The starting design is a helical minibinder of 67 residues against the ribosomal silencing factor RsfS from Alphaproteobacteria.

Target: MLNNKKFEIKKIVEHVKELLDKDKAEDIIEIDLKESSSFADIMIIATASNARLVKAISSHIVEGLKGFDVMPKVEGYNQSDWVLIDAGDLIVNILRPEVREFYKIEKIWSVYSGNINTEEFPKLDP

Starting binder: GAREFIRKLRRYFRGEESLDALARYMRLASGADSSLVEQFVKQIEEQARAQGISPEEFLDQAEEALQ

Co-folded model of the target and the binder:
């Protein structure tokens, strides 16, 4: 009996958060999208102080994901003001501080962290 | 700011601005790459579809969250 198992999203997320911590990313948040989304289960948003660090963190995350047999799609790497790593069930956003403050993407996605599903699609009649 | 960003996204989904115009705005505002912008709006479309709402309704809820 082989004990080969598909890596669970929980373990992948934990490893990514460890890489973010090791590389000194700040303001790391996790948004649970499982209840409200079909494109991903988890979104991580983190801040890196400058473009060089954004790029380095992004590279380390991509390499770490390959260790789980995940080959992500990466956008924004060349400019590295905001890098989006699409790992299927996991999305990682790494942004410079001023970019994160400008867009406030965590506010946009936090609406869908389950609160609306908990309210049973709040447009329903009582 | 984020409110102006949401307004630009809404115009894009209404067909009032092209993807190129949105990407130019985001590049100039904070350096977002064009392919990132394309992926970002695709994620909004997929999220809205999964919830049975329009992208504009998605953005209405997001705008309220900024209040």
């Amino acid at each position: 009996m082989l004990n080969n198992k598909k890596f669970e999203i929980k373990k992948i997320v934990e490893h990514v958060k460890e890489l973010l911590d090791k590389d000194k990313a700040e303001d790391i948040i996790e948004i649970d999208l499982k209840e409200s989304s079909s494109f991903a289960d988890i979104m991580i948003i983190a801040t890196a102080s400058n473009a060089r660090l954004v790029k380095a963190i992004s590279s380390h995350i991509v390499e770490g994901l390959k260790g789980f047999d995940v080959m992500p799609k990466v956008e924004g790497y060349n400019q590295s003001d905001w890098v989006l790593i699409d790992a299927g069930d996991l999305i990682v956003n790494i942004l410079r501080p001023e970019v994160r403050e400008f867009y406030k993407i965590e506010k946009i996605w936090s609406v869908y962290s389950g609160n609306i599903n908990t309210e049973e699609f709040p447009k329903l009649d009582p | 700011g984020a409110r102006e960003f949401i307004r630009k996204l809404r115009r894009y989904f209404r067909g009032e601005e092209s993807l190129d115009a949105l990407a130019r705005y985001m590049r100039l505002a904070s350096g977002a790459d064009s392919s990132l912008v394309e992926q970002f709006v695709k994620q909004i479309e997929e999220q809205a579809r999964a919830q049975g709402i329009s992208p504009e309704e998605f953005l209405d809820q997001a705008e309220e969250a900024l209040q």

Binder helices 1 and 2 lie against the target's F102 and Y103. Helix 3 runs from the strands bearing W82 and L84 toward W109 and the loop around S37, while helix 4 covers I108 and Y112. All structures and binding changes here are computational predictions, not experimental observations. Each mutant is built on the reference, meaning the best design so far, and compared with it.

With Y25W+D33E, predicted affinity increases, and this becomes the reference. In helix 2, Y25 only grazes the target's F102, whereas the larger tryptophan rests against it. The binder's loop residue D33 sits near the like-charged target E75. Glutamate, a carbon longer, loses that close approach and hydrogen bonds to the target backbone at N78 and Q79. Either substitution could be responsible.

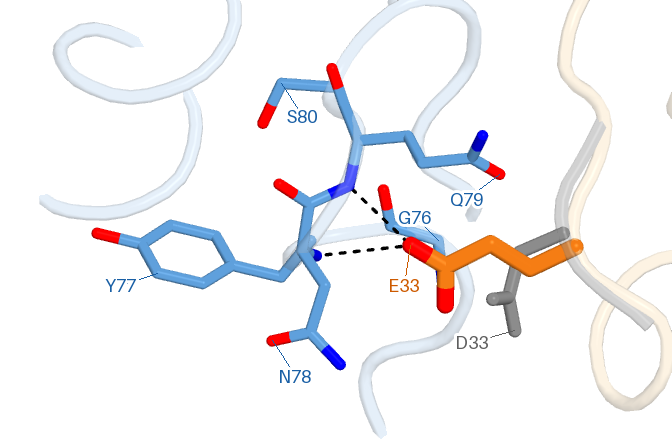
D33E beside target residues G76 to S80, with the old side chain gray, the new one orange and the target blue. Only one of the repeated predictions is pictured each time, with dashes for its possible hydrogen bonds; the text counts only contacts that most of the models share.

L36A, in helix 3, comes out far behind in the prediction. Leucine fits against the target's E75, W82, V83 and L84, but alanine reaches only W82. The binder's S35 also loses its hydrogen bond to E75, so removing this hydrophobic bulk seems to disturb the neighbors too.

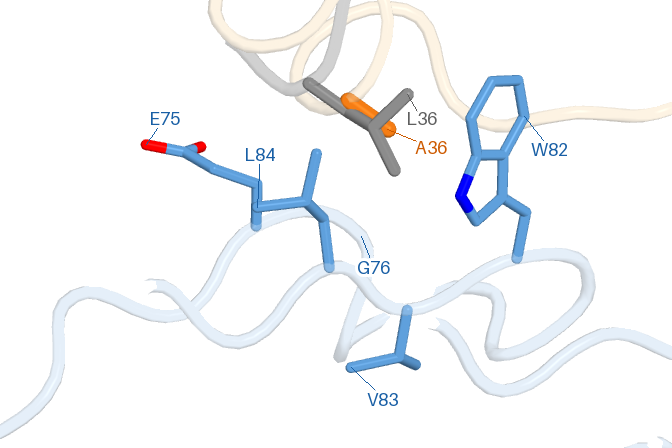
L36A with the target's E75, W82, V83 and L84.

E33I is expected to reduce affinity. Isoleucine still touches the target's G76 and Q79, but its hydrocarbon side chain cannot hydrogen bond to the loop backbone, which probably accounts for the loss.

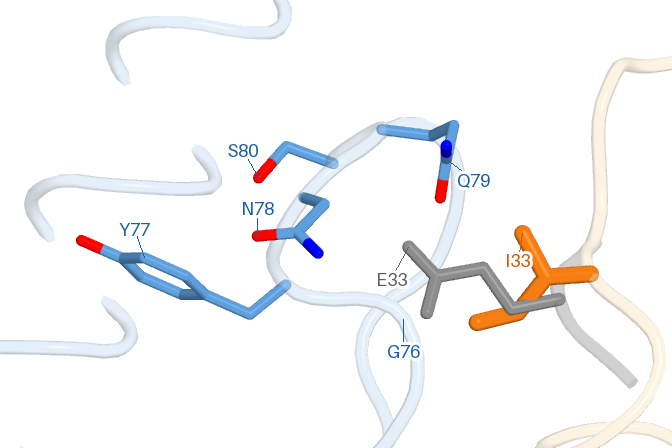
E33I beside the target loop from G76 to S80.

For F5V+A29M+A62F, predicted affinity decreases sharply, and no reliable binding arrangement emerges. In the reference, F5 of helix 1 meets the target's Y103 and I108, A29 of helix 2 meets F102, and A62 of helix 4 meets I108. Shrinking the phenylalanine could leave a gap and enlarging the alanines could cause crowding, but these effects cannot be separated.

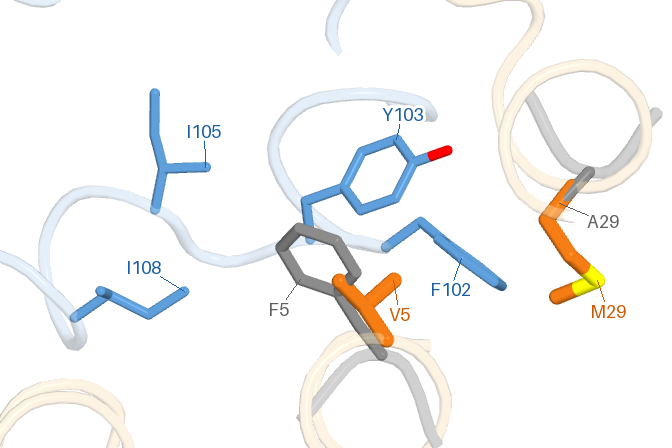
F5V and A29M overlaid on the reference pose, near the target's F102, Y103, I105 and I108.

E33Q falls far behind in the prediction. Glutamine has nearly the shape of glutamate and stays against the target's G76 and Q79, yet the backbone hydrogen bonds disappear. This suggests that the charged carboxylate, a stronger acceptor, matters as well as reach. The contacts do not explain why glutamine costs more than isoleucine.

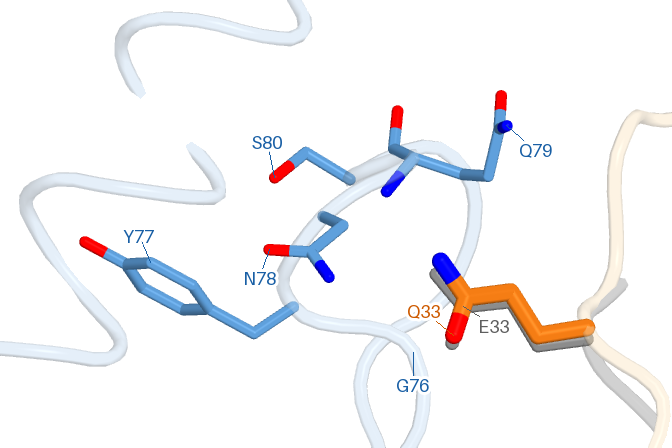
E33Q with target residues G76 to S80.

S35K leaves predicted affinity essentially unchanged, so serine stays. This helix 3 residue hydrogen bonds to the target's E75, while lysine only brushes it and forms no salt bridge despite the opposite charge. The serine's bond appears to contribute little.

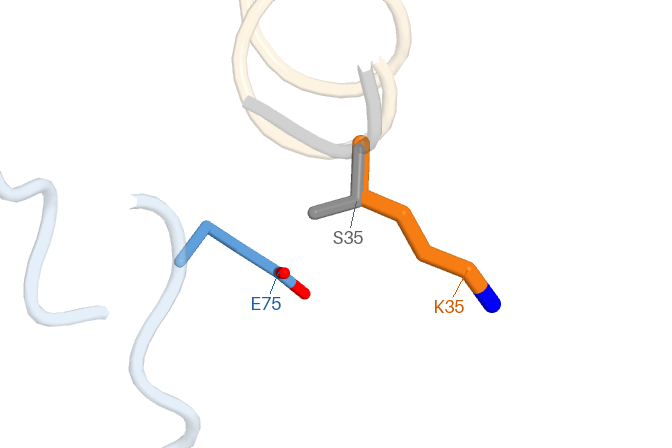
S35K next to the target's E75.

E46R comes out about level in the prediction and is not kept. Both side chains lean from helix 3 onto the target's F39, presumably through their aliphatic stems, which would make the charge at the tip unimportant.

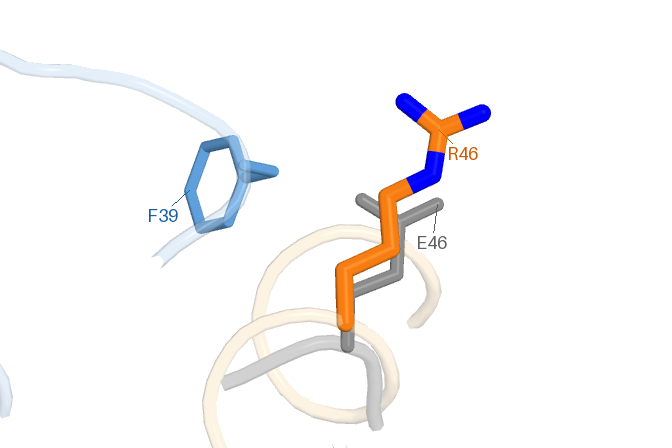
E46R next to the target's F39.

L36Y is expected to reduce affinity greatly, and the complex can no longer be modelled with confidence. The space leucine occupies by the target's W82 and L84 may not accommodate a rigid ring with a polar hydroxyl.

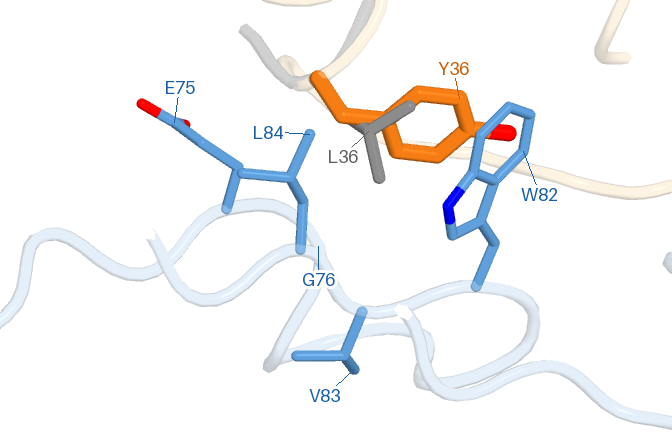
L36Y among the target's E75, G76, W82, V83 and L84.

Predicted affinity also decreases steeply with E33D+L36Q+A62P, which yields no dependable pose. This mutant shortens the acid that reaches the target loop, puts a polar amide against the target's W82, and introduces proline into helix 4 beside the target's I108. Any of these could be damaging.

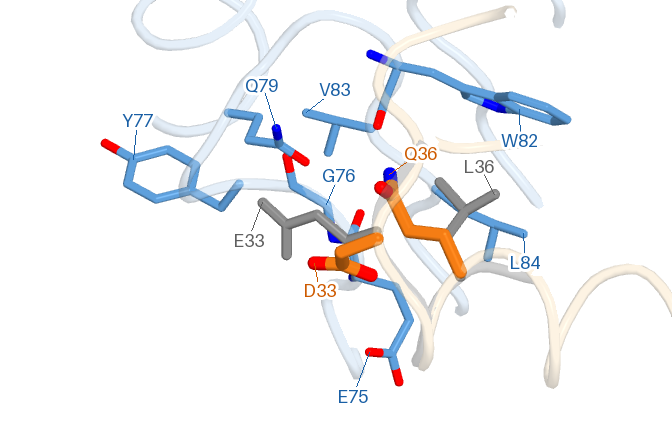
L36Q and E33D superimposed on the reference pose, near the target's E75, Q79, W82 and L84.

S30T comes out ahead in the prediction and joins Y25W+D33E in the reference. In the loop after helix 2, serine touches the target's V99 and Y103 and hydrogen bonds to the latter. Threonine keeps all this and also reaches F102. The added methyl group likely buries more hydrophobic surface without sacrificing the hydroxyl.

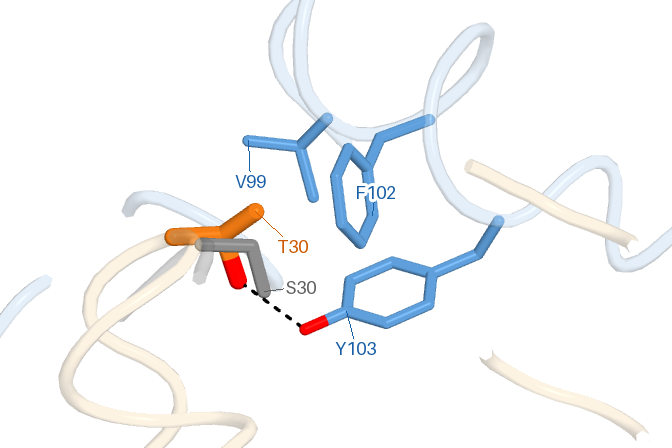
S30T with the target's V99, F102 and Y103.

With L36V+F58Y, predicted affinity decreases markedly. The binder shifts, so that V36 lies against the target's Y112, away from leucine's site at W82. In helix 4, F58 covers the target's I108, W109 and Y112, but Y58 finds no consistent partner. A valine too short for the site would fit the alanine result, though the tyrosine's share is unknown.

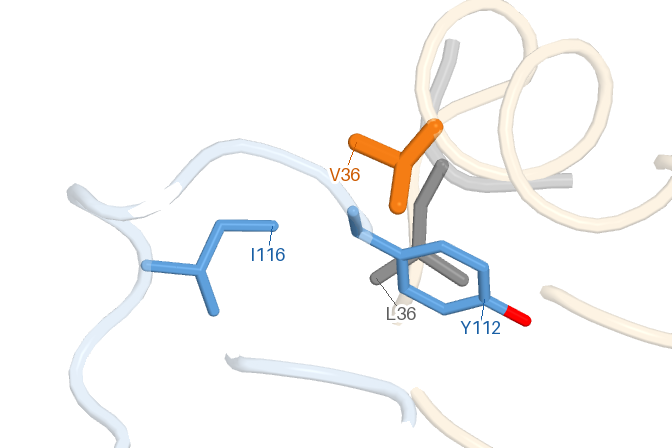
L36V near the target's Y112 and I116, with the old binder laid onto the new pose.

E33D+F58Y lands far behind in the prediction, with no trustworthy placement of the binder. Aspartate probably falls short of the target backbone at N78 and Q79, but the simultaneous change in helix 4 prevents assigning the loss to it.

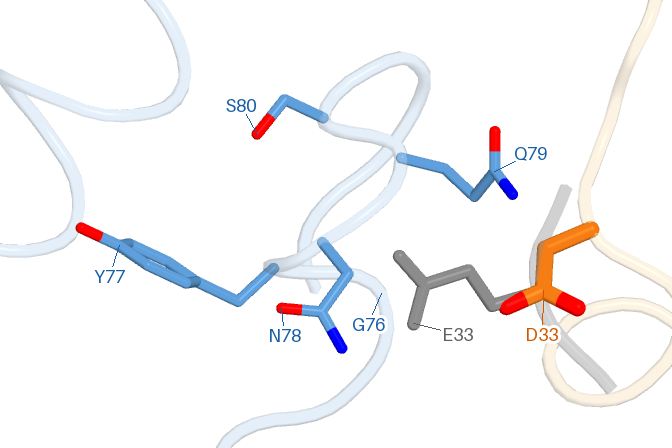
E33D beside target residues G76 to S80.

G1V+E33Q+F58W is expected to reduce affinity severely, and its pose is too uncertain to interpret. The binder's G1 only skims the target's F102, while tryptophan adds bulk where F58 meets I108 and Y112. E33Q is costly alone, so little can be concluded about the other substitutions.

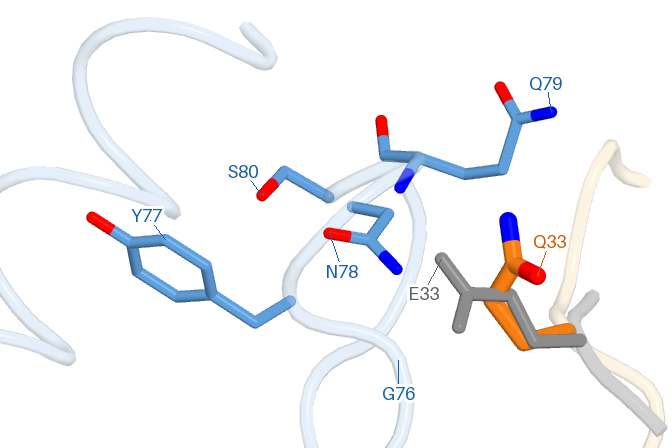
E33Q overlaid on the reference pose, beside target residues G76 to S80.

L36Y, now on the reference containing T30, again brings a large decrease in predicted affinity and no credible pose. The repeat supports the idea that tyrosine fits poorly against the target's strands.

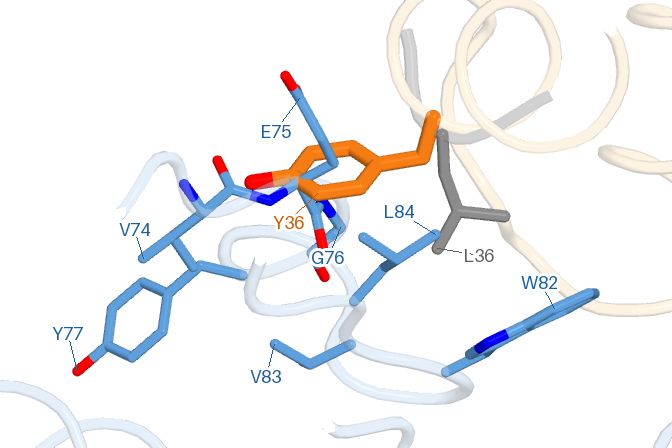
L36Y superimposed on the reference pose, near the target's E75, W82, V83 and L84.

Q39K+I44L+F58Y is expected to enhance affinity, and all three substitutions enter the reference. In helix 3, lysine turns Q39's hydrogen bond with the target's D86 into a salt bridge while staying against L84. L44 touches the target's W109 as isoleucine did. Y58 gives up W109 and a backbone hydrogen bond to Y112, but gains V111 and bonds to the backbone of I108, presumably through its hydroxyl. Nearby, the binder's Q51 gains a hydrogen bond to the backbone of target S36, and its Q61 loses one to Y112.

The salt bridge and the new backbone bonds are plausible contributors, though no substitution is isolated. Y58 is evidently tolerated here, which points toward L36V and E33D as the problems in its earlier pairings.

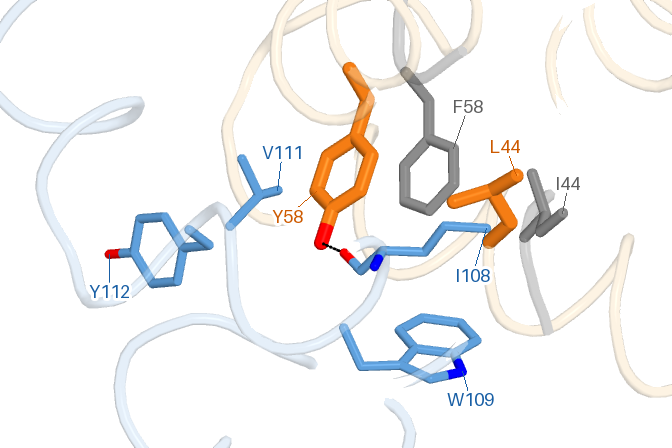
F58Y and I44L with the target's I108, W109, V111 and Y112.

L66A drops far behind in the prediction and leaves the binding mode uncertain. Near the end of helix 4, leucine lies against the target's K104 and K107. Lysines have long hydrocarbon stems, and alanine is probably too small to cover them, although it might also weaken the binder's own core.

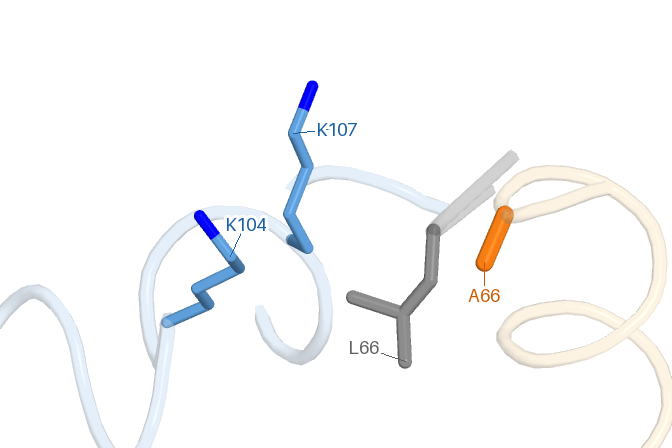
L66A overlaid on the reference pose, beside the target's K104 and K107.

Predicted affinity decreases substantially with G1R+E33D. Like glycine, the N-terminal arginine makes only glancing contact with the target's F102. Aspartate loses the backbone hydrogen bonds to the target's N78 and Q79 and again sits close to its negative E75, making it the likelier cause.

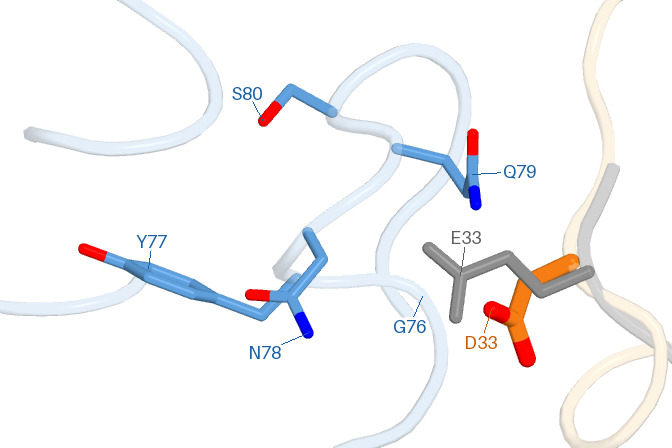
E33D with the target loop from G76 to S80.

Q47L+E57D+A65G comes out behind in the prediction. From helix 3, Q47 hydrogen bonds to the target's S36 and S37 and touches F39 and W109. Leucine stays against the serines and W109 but loses the bonds and the F39 contact. In helix 4, position 57 has no persistent target contact and position 65 only grazes K107, before and after. The lost bonds are a reasonable explanation, but aspartate and glycine could also destabilize that helix.

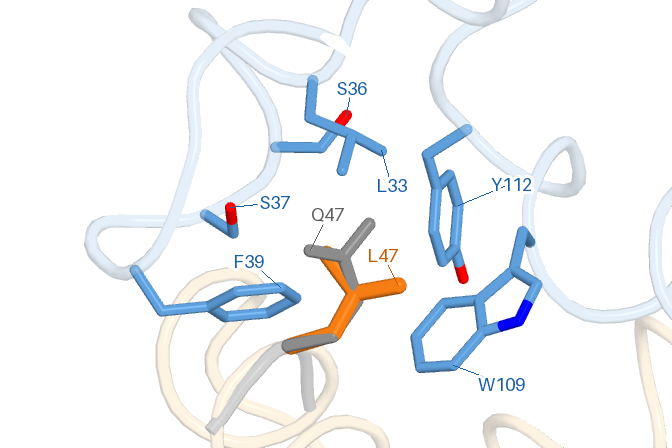
Q47L with the target's S36, S37, F39, W109 and Y112.

The best design overall carries Y25W+S30T+D33E+Q39K+I44L+F58Y. It has a confidently modelled interface and comes out far ahead of the start in the prediction.

Final binder: GAREFIRKLRRYFRGEESLDALARWMRLATGAESSLVEKFVKQLEEQARAQGISPEEYLDQAEEALQ

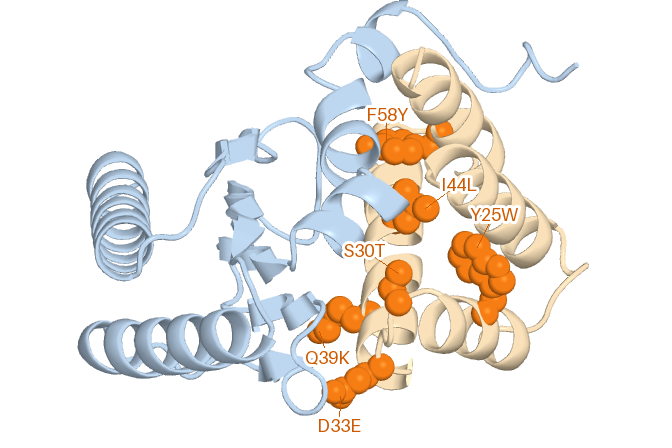
The whole final complex, with the target pale blue, the binder pale orange and side chains that differ from the start as orange spheres.

For this target, the predictions favor a fitted hydrophobic surface with well-placed polar groups. The clearest preferences are for leucine at binder position 36 against the target's W82 and L84, glutamate at 33 to bond with the backbone of N78 and Q79, leucine at 66 over K104 and K107, and threonine at 30 beside F102 and Y103.

With less certainty, because they were changed in combination, the predictions support tryptophan at binder position 25 on the target's F102, lysine at 39 opposite D86, and tyrosine at 58 by I108. The same caution applies to keeping the binder's Q47 at the target serines, its F5, and its small A29 and A62. Binder positions 35 and 46 look tolerant of the changes tried. The predictions argue against smaller residues or tyrosine at 36, a shorter or uncharged side chain at 33, and trimming 66 to alanine.